# Nanobody variants against the MurR HTH domain

The target was the HTH rpiR-type domain of the transcriptional regulator MurR from Escherichia coli.

Target sequence: MLYLTKISNAGSEFTENEQKIADFLQANVSELQSVSSRQMAKQLGISQSSIVKFAQKLGAQGFTELRMALIGEYSAS

Starting nanobody, numbered sequentially along the chain: QLQLVESGGGLVQPGGSLRLSCAASGFKFSYGVMAWVRQPHGKGLEYIATIRLYGSRTWYSDSVKGRFTISRDNAKNTLYLQMNSLKPEDTAMYYCARIVVIFGRWAVGYKGQGTQVTVSS

In silico complex, binder last:
């Protein structure tokens, strides 16, 4: 709830690359267990460091923490 | 199993209104990015409106902006499309869709069987 709500509400404030990450996470939340930051970076045409920085912007230490939190929010619903 | 069931289509005169509904089941609807897409006879799919989680952001194609309104009721697992000022060019099969993002592009991850909208005098 917290991270997905932050992403949903902050969309107009994201850069173009941040919006790509945000759209992917929102649309694919039910399948995030099988997606690494490397795979996401390749699919989106951006760097892995951009994904890490996006996670840190939301208050996570990195993508692993963000992904686990999103999966938990989805599962708890 | 994931199901999307559209309803509310029919025959309407130009300038008329219709409200489409989509009953969703088999996934956590409130966490779905949802869309209405349409397919005129003999043509490809066109994205007409999208709605993000909790209704936080919407998007409309230029062809329907100002006339159509997408909304969702997460308590009822239902997606809606209010269609006003209908034109003959709005005639199409309308589909409710759950969206995924693949290679930076929006794609239909799943769609229902559709509901026909025919705008004709």
């Amino acid at each position: 709830m917290l991270y997905l709500t932050k992403i949903s509400n902050a969309g107009s404030e994201f850069t173009e690359n941040e919006q790509k990450i945000a759209d992917f996470l929102q649309a694919n939340v039910s399948e995030l267990q099988s997606v690494s930051s490397r795979q996401m970076a390749k699919q989106l045409g951006i760097s892995q460091s951009s994904i890490v920085k996006f996670a840190q912007k939301l208050g996570a230490q990195g993508f692993t923490e963000l992904r686990m939190a999103l999966i938990g929010e989805y599962s708890a619903s | 199993q994931l199901q999307l069931v559209e309803s509310g289509g029919g025959l309407v005169q130009p300038g008329g209104s219709l409200r489409l509904s989509c009953a969703a089941s088999g996934f956590k609807f409130s966490y779905g990015v949802m869309a209405w897409v349409r397919q005129p006879h003999g043509k490809g799919l066109e994205y007409i409106a999208t709605i993000r989680l909790y209704g936080s952001r919407t998007w409309y194609s230029d062809s329907v902006k100002g006339r159509f309104t997408i909304s969702r009721d997460n308590a009822k697992n239902t997606l809606y499309l209010q269609m006003n000022s209908l034109k003959p060019e709005d005639t199409a099969m309308y589909y409710c869709a759950r969206i995924v993002v693949i290679f930076g592009r929006w794609a239909v991850g799943y769609k229902g069987q559709g509901t026909q909208v025919t705008v004709s005098s």

All structures and shifts in binding described here were computed, and none was checked by experiment.

## R52Y/V100L

Mutant R52Y/V100L showed enhanced predicted binding and became the best design so far. The starting nanobody could not be placed reliably on the target. In the mutant, Y52 in CDR2 lay against target D23 and Q26, while L100 in CDR3 only grazed target A27 and N28. A tyrosine ring offers a broad surface for polar helix side chains to rest on, which may have helped, but the two changes were not separated.

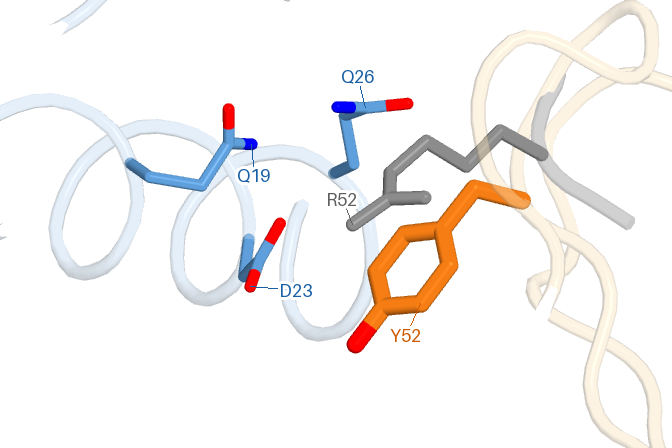
R52Y beside target Q19, D23 and Q26, with the old side chain in gray, the new one in orange and target residues in blue. Throughout, dashed lines are the polar contacts of just the one model drawn; some don't hold up in repeat predictions, and the text doesn't count them.

## L53S/L100V

The thing to know about L53S/L100V is that it weakened the modelled interaction, and it was dropped. Binder L53 had rested on target Q26, and the mutant had no dependable pose. Serine removes most of that nonpolar surface, although the return to valine at binder position 100 could also have contributed.

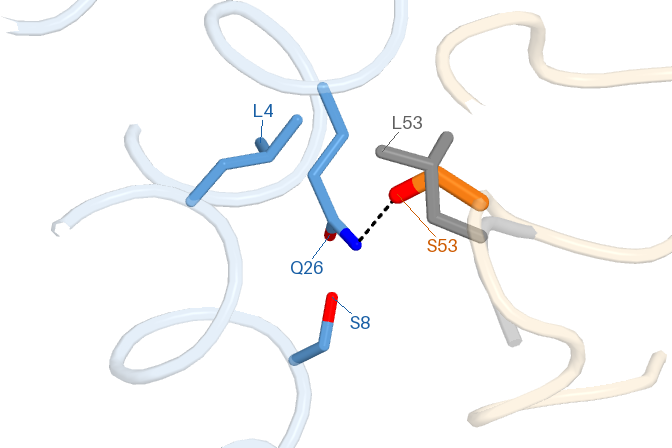
L53S with target L4, S8 and Q26.

## V33N/R57Q

With V33N/R57Q in place, the binder was predicted to underperform the best design so far. V33, at the end of CDR1, had contacted target Q26 and A27, while binder R57 lay along target Q19 and formed a salt bridge with D23. The mutant's placement became uncertain. Either losing the charge or putting an amide against the target alanine could account for that.

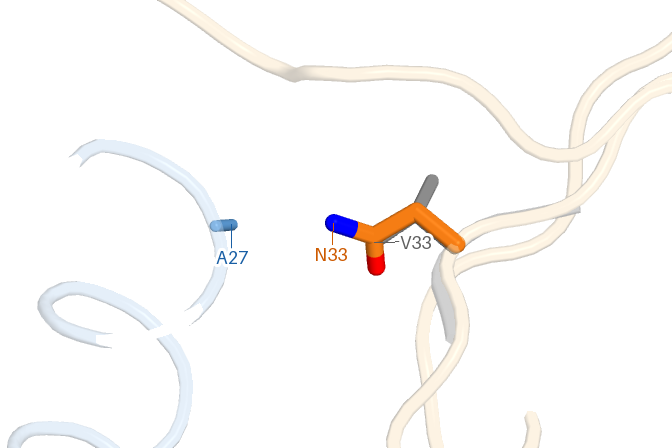
V33N near target A27, with the old binder superposed on the new pose.

## F103I

The F103I variant's engagement with the target likely faded, according to the calculation. F103 in CDR3 had leaned on target Q43 and hydrogen-bonded to it through the binder backbone. With isoleucine, no convincing pose emerged. A side chain that branches next to the backbone may have disfavored the loop shape that fitted the target.

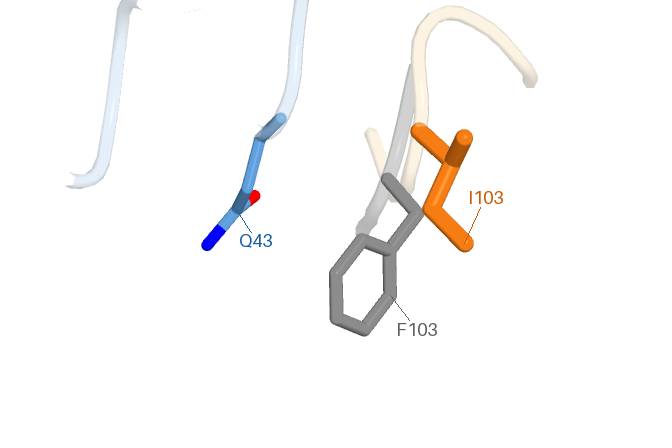
F103I with target Q43.

## V33I

From what the model said, V33I likely had no effect on binding, so valine stayed. Isoleucine covered the same target residues, Q26 and A27. Elsewhere, binder Y52 gained a hydrogen bond to target D23 but left Q26, binder V101 reached target D23, and binder K28 stopped packing against target S77. There seemed to be room for an extra carbon, with no net benefit.

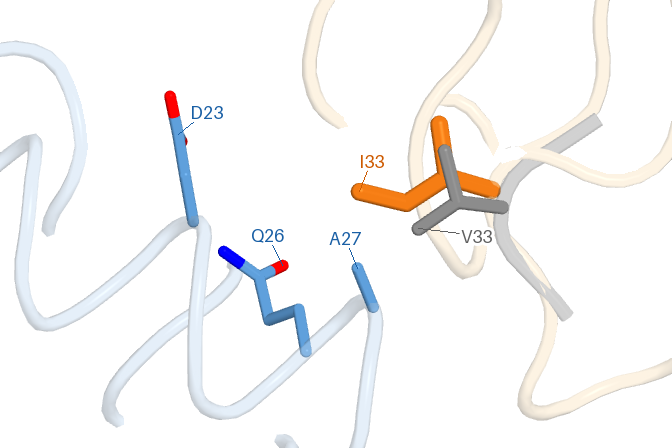
V33I with target D23, Q26 and A27.

## R57H

Predicted affinity after R57H was reduced. Arginine had supplied the contact with target Q19 and the salt bridge to D23, and without it the binder found no clear position. Histidine is shorter and mostly uncharged at neutral pH, so this single change suggested that reach and positive charge mattered opposite the aspartate.

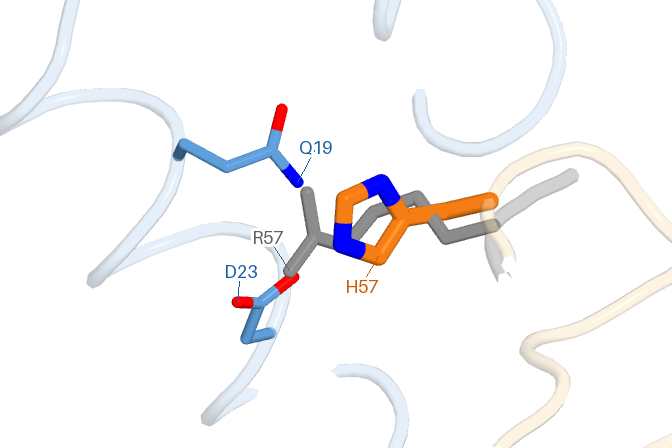
R57H with target Q19 and D23.

## S56Y/V101S

Mutant S56Y/V101S had diminished binding in the prediction. Binder S56 had touched target S8, while binder V101 sat against target F24 and A27 and made a backbone hydrogen bond to N28. The new complex was poorly defined. Tyrosine might have crowded the first site, or serine might have left the hydrophobic second site uncovered.

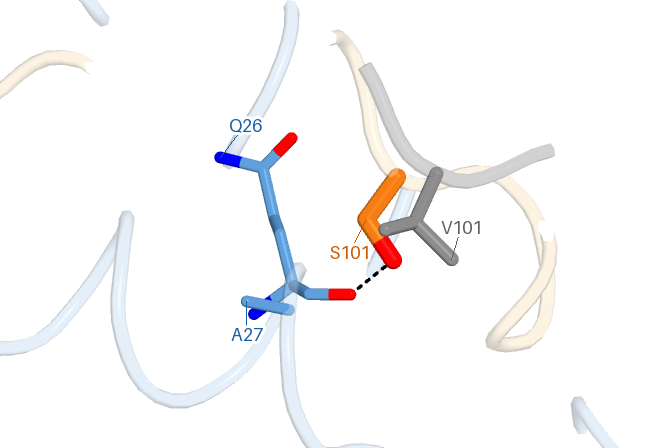
V101S near target Q26 and A27, with the old binder overlaid on the new pose.

## Y31M

The point about Y31M is that it slightly strengthened the predicted interaction, and it was carried forward with R52Y/V100L. In CDR1, Y31 had contacted target L4, V29, Y74 and S77. Methionine kept all of these but V29. A flexible side chain may have settled more easily on this largely hydrophobic patch, but the contacts alone did not explain the gain.

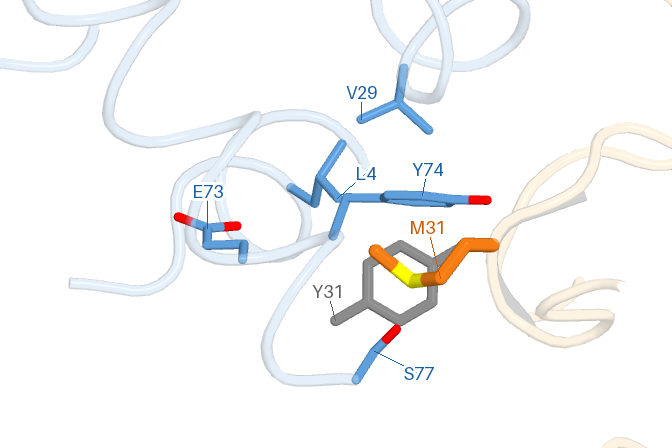
Y31M with target L4, V29, E73, Y74 and S77.

## I99W

With I99W in place, the modelled binder fell far short of the best design so far. I99, near the start of CDR3, had only brushed target A27, yet the mutant could not be placed with confidence. So slight a contact does not explain the loss. The isoleucine may have supported the loop in a way that a bulky indole could not.

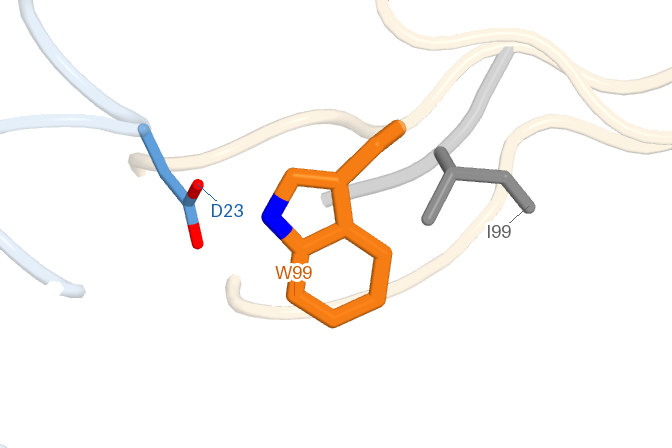
I99W near target D23, with the old binder superposed on the new pose.

## R57Y/I102N

The R57Y/I102N variant's computed engagement with the target faded sharply. It gave up the arginine that paired with target D23, along with an isoleucine that scarcely reached target Q43, and no reliable pose remained. That fitted the earlier losses at binder position 57, although a polar residue at 102 may have added to the damage.

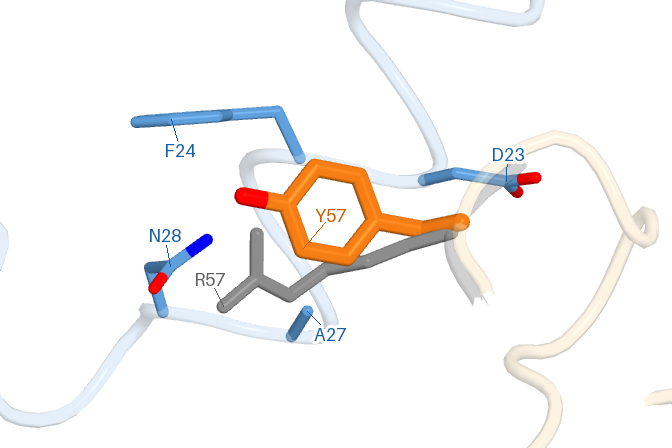
R57Y near target D23, F24, A27 and N28, with the old binder overlaid on the new pose.

## M31W

By the model's account, M31W likely made no difference to binding, and methionine was retained. Tryptophan kept target L4 and Y74, added V29 and E73, and hydrogen-bonded to S77 where methionine had simply packed. Binder Y54 also reached target L4, and binder S56 gained a hydrogen bond to target Q26. The extra contacts brought no evident advantage.

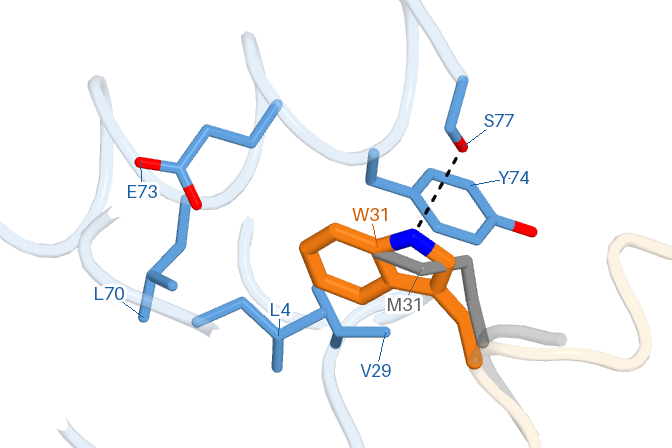
M31W with target L4, V29, L70, E73, Y74 and S77.

## V33I/Y52S

Expected affinity after V33I/Y52S was greatly reduced. Binder V33 and Y52 had together covered target D23, Q26 and A27, and the mutant lacked a trustworthy pose. V33I alone had been neutral in an earlier background, so the likelier cause was the loss of the tyrosine ring, whose surface serine is too small to replace.

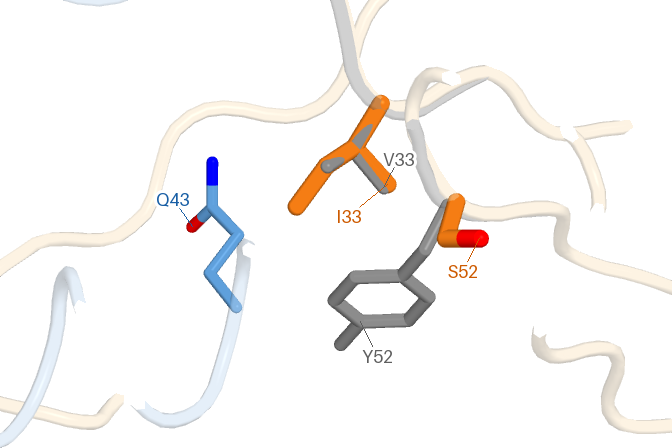
V33I/Y52S with target Q43, the old binder superposed on the new pose.

## F103Q

Mutant F103Q preserved predicted binding and was not adopted. Glutamine only skimmed target Q43, without the backbone hydrogen bond that binder F103 had made, and binder L53 lost its packing against target Q26. Neither the ring nor that bond therefore seemed essential. The earlier trouble with isoleucine more plausibly came from its β-branched shape, which phenylalanine and glutamine both lack.

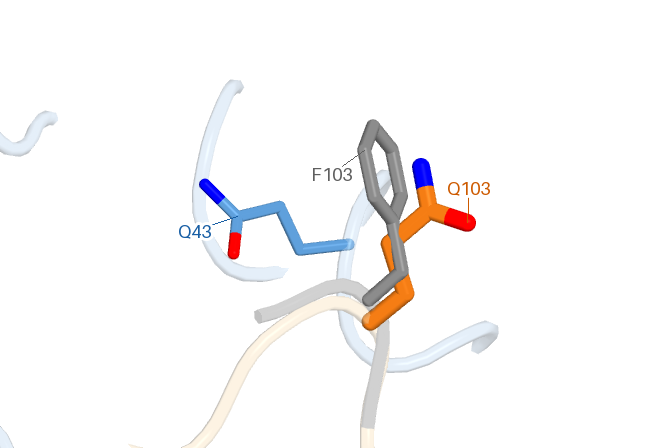
F103Q with target Q43.

## K28T/I99L

What mattered about K28T/I99L is that it severely weakened the computed interaction. K28 in CDR1 had lain against target Y74 and S77 and hydrogen-bonded to the S77 backbone, whereas binder I99 had hardly met target A27. The mutant had no well-defined placement. After I99W, sensitivity at position 99 was a reasonable suspicion, but K28T could not be excluded.

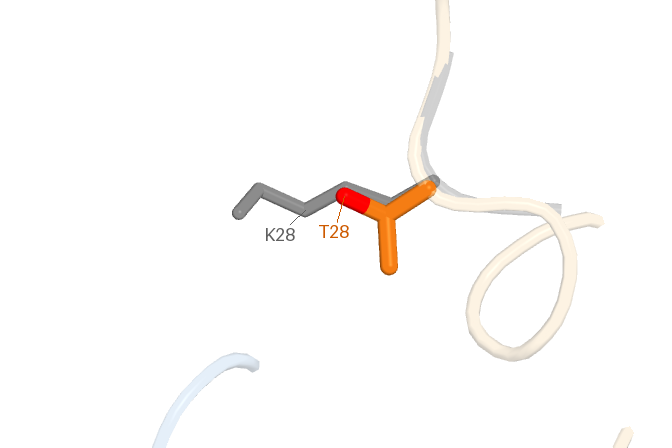
K28T with the old binder overlaid on the new pose and no target residue close enough to draw.

## M31F

With M31F in place, the binder matched the best design so far in the prediction, and methionine again stayed. Phenylalanine retained target L4, Y74 and S77 and added V29 and E73. As with tryptophan, wider coverage earned nothing, suggesting that this patch accepted several large hydrophobic side chains about equally.

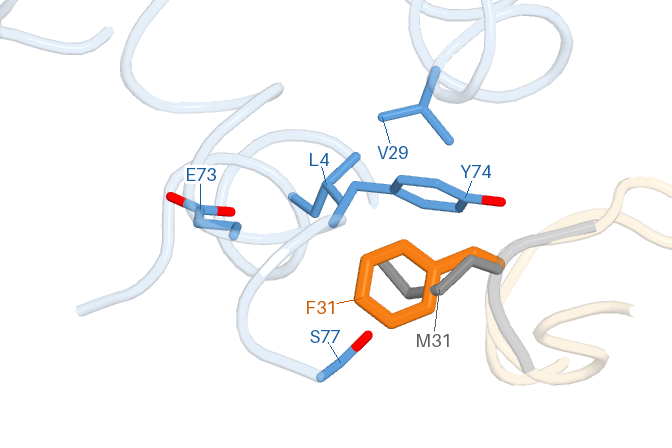
M31F with target L4, V29, E73, Y74 and S77.

## K28P/Y54F

The K28P/Y54F variant's modelled engagement likely remained steady, and neither change was kept. Proline still lay against target Y74 and S77 but lost lysine's hydrogen bond. Binder Y54 had been at the fringe of target T5 and S8, whereas F54 packed against M1 and S8. Binder M31 also reached target M1. Either the lysine's bond was worth little or the new packing offset its loss.

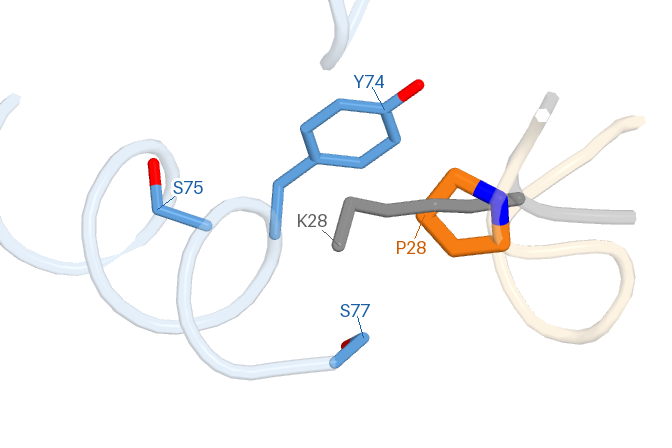
K28P with target Y74, S75 and S77.

## V101I

From what the model said, V101I likely enhanced binding by a large margin, and it joined Y31M/R52Y/V100L in the best design so far. Isoleucine preserved valine's packing against target F24 and A27 and its backbone hydrogen bond to N28, and it extended to D23. The added carbon probably filled space along the target helix, while the shared β-branching maintained the shape of CDR3.

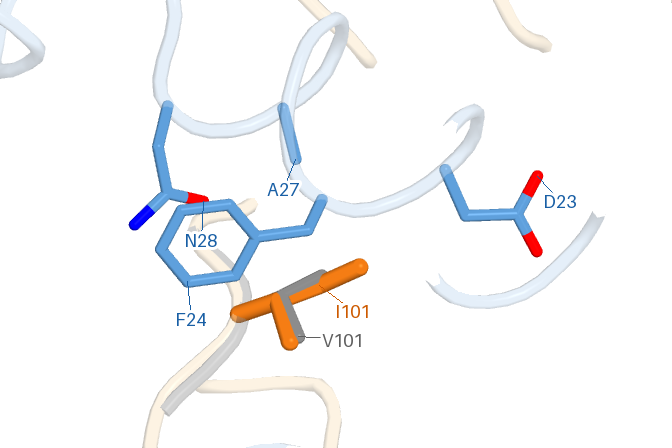
V101I with target D23, F24, A27 and N28.

## L53P/I101V

Computed affinity after L53P/I101V was much reduced, and both changes were discarded. In the best design so far, L53 contacted target L4 and Q26 and made a backbone hydrogen bond to Q26. The mutant could not be positioned with any certainty. Returning to valine undid a large predicted gain, and proline, which restricts the backbone and lacks an amide hydrogen, may also have distorted CDR2.

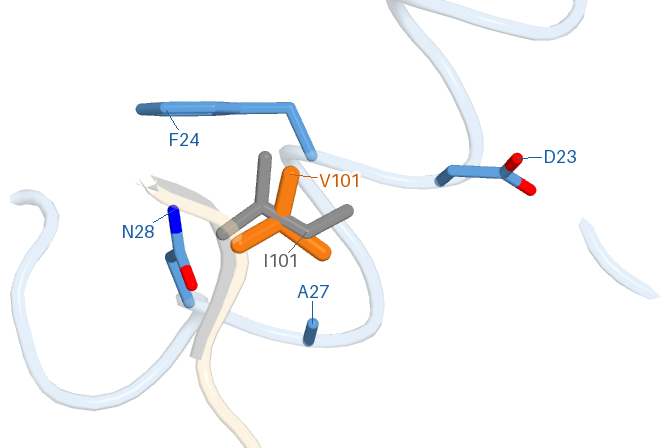
I101V with target D23, F24, A27 and N28.

## Y31M/R52Y/V100L/V101I

The best design overall carried Y31M/R52Y/V100L/V101I. It was predicted to bind far better than the start, with moderate confidence in the modelled interface.

Final sequence: QLQLVESGGGLVQPGGSLRLSCAASGFKFSMGVMAWVRQPHGKGLEYIATIYLYGSRTWYSDSVKGRFTISRDNAKNTLYLQMNSLKPEDTAMYYCARILIIFGRWAVGYKGQGTQVTVSS

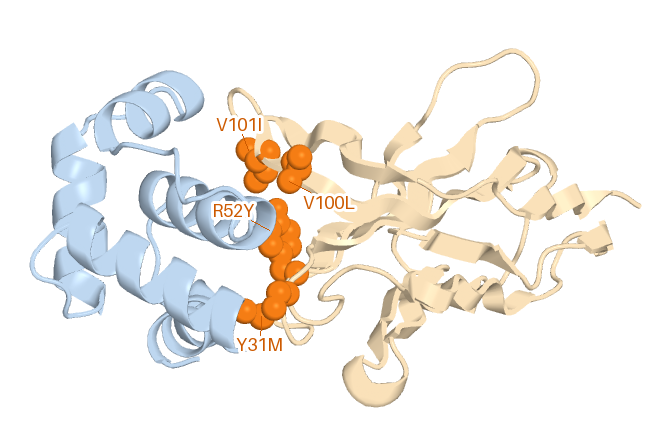
The whole final complex, with the target in pale blue, the binder in pale orange and the side chains of Y31M/R52Y/V100L/V101I as orange spheres.

The predictions favored a binder that covered the target helix from Q19 to N28 with close packing and a complementary charge. The clearest preferences were isoleucine at binder position 101, against target D23, F24 and A27, and arginine at 57, paired with target D23. Paired changes also pointed, less directly, to tyrosine at binder position 52 and leucine at 53, both against target Q26. Valine or isoleucine served at 33. Binder R98 hydrogen-bonded to target S30 in the final model but was never varied.

Elsewhere the predictions were more permissive. Binder position 31 suited a large hydrophobic residue against target L4 and Y74, with methionine slightly ahead of tyrosine and level with phenylalanine and tryptophan. Position 103 accepted phenylalanine or glutamine, and proline at 28 was tolerated together with phenylalanine at 54.

The predictions argued against replacing binder R57, putting isoleucine at 103, or disturbing I99 despite its marginal contact with the target. Serine at 52, 53 or 101, asparagine at 33 and proline at 53 also looked best avoided, although each appeared only alongside another change.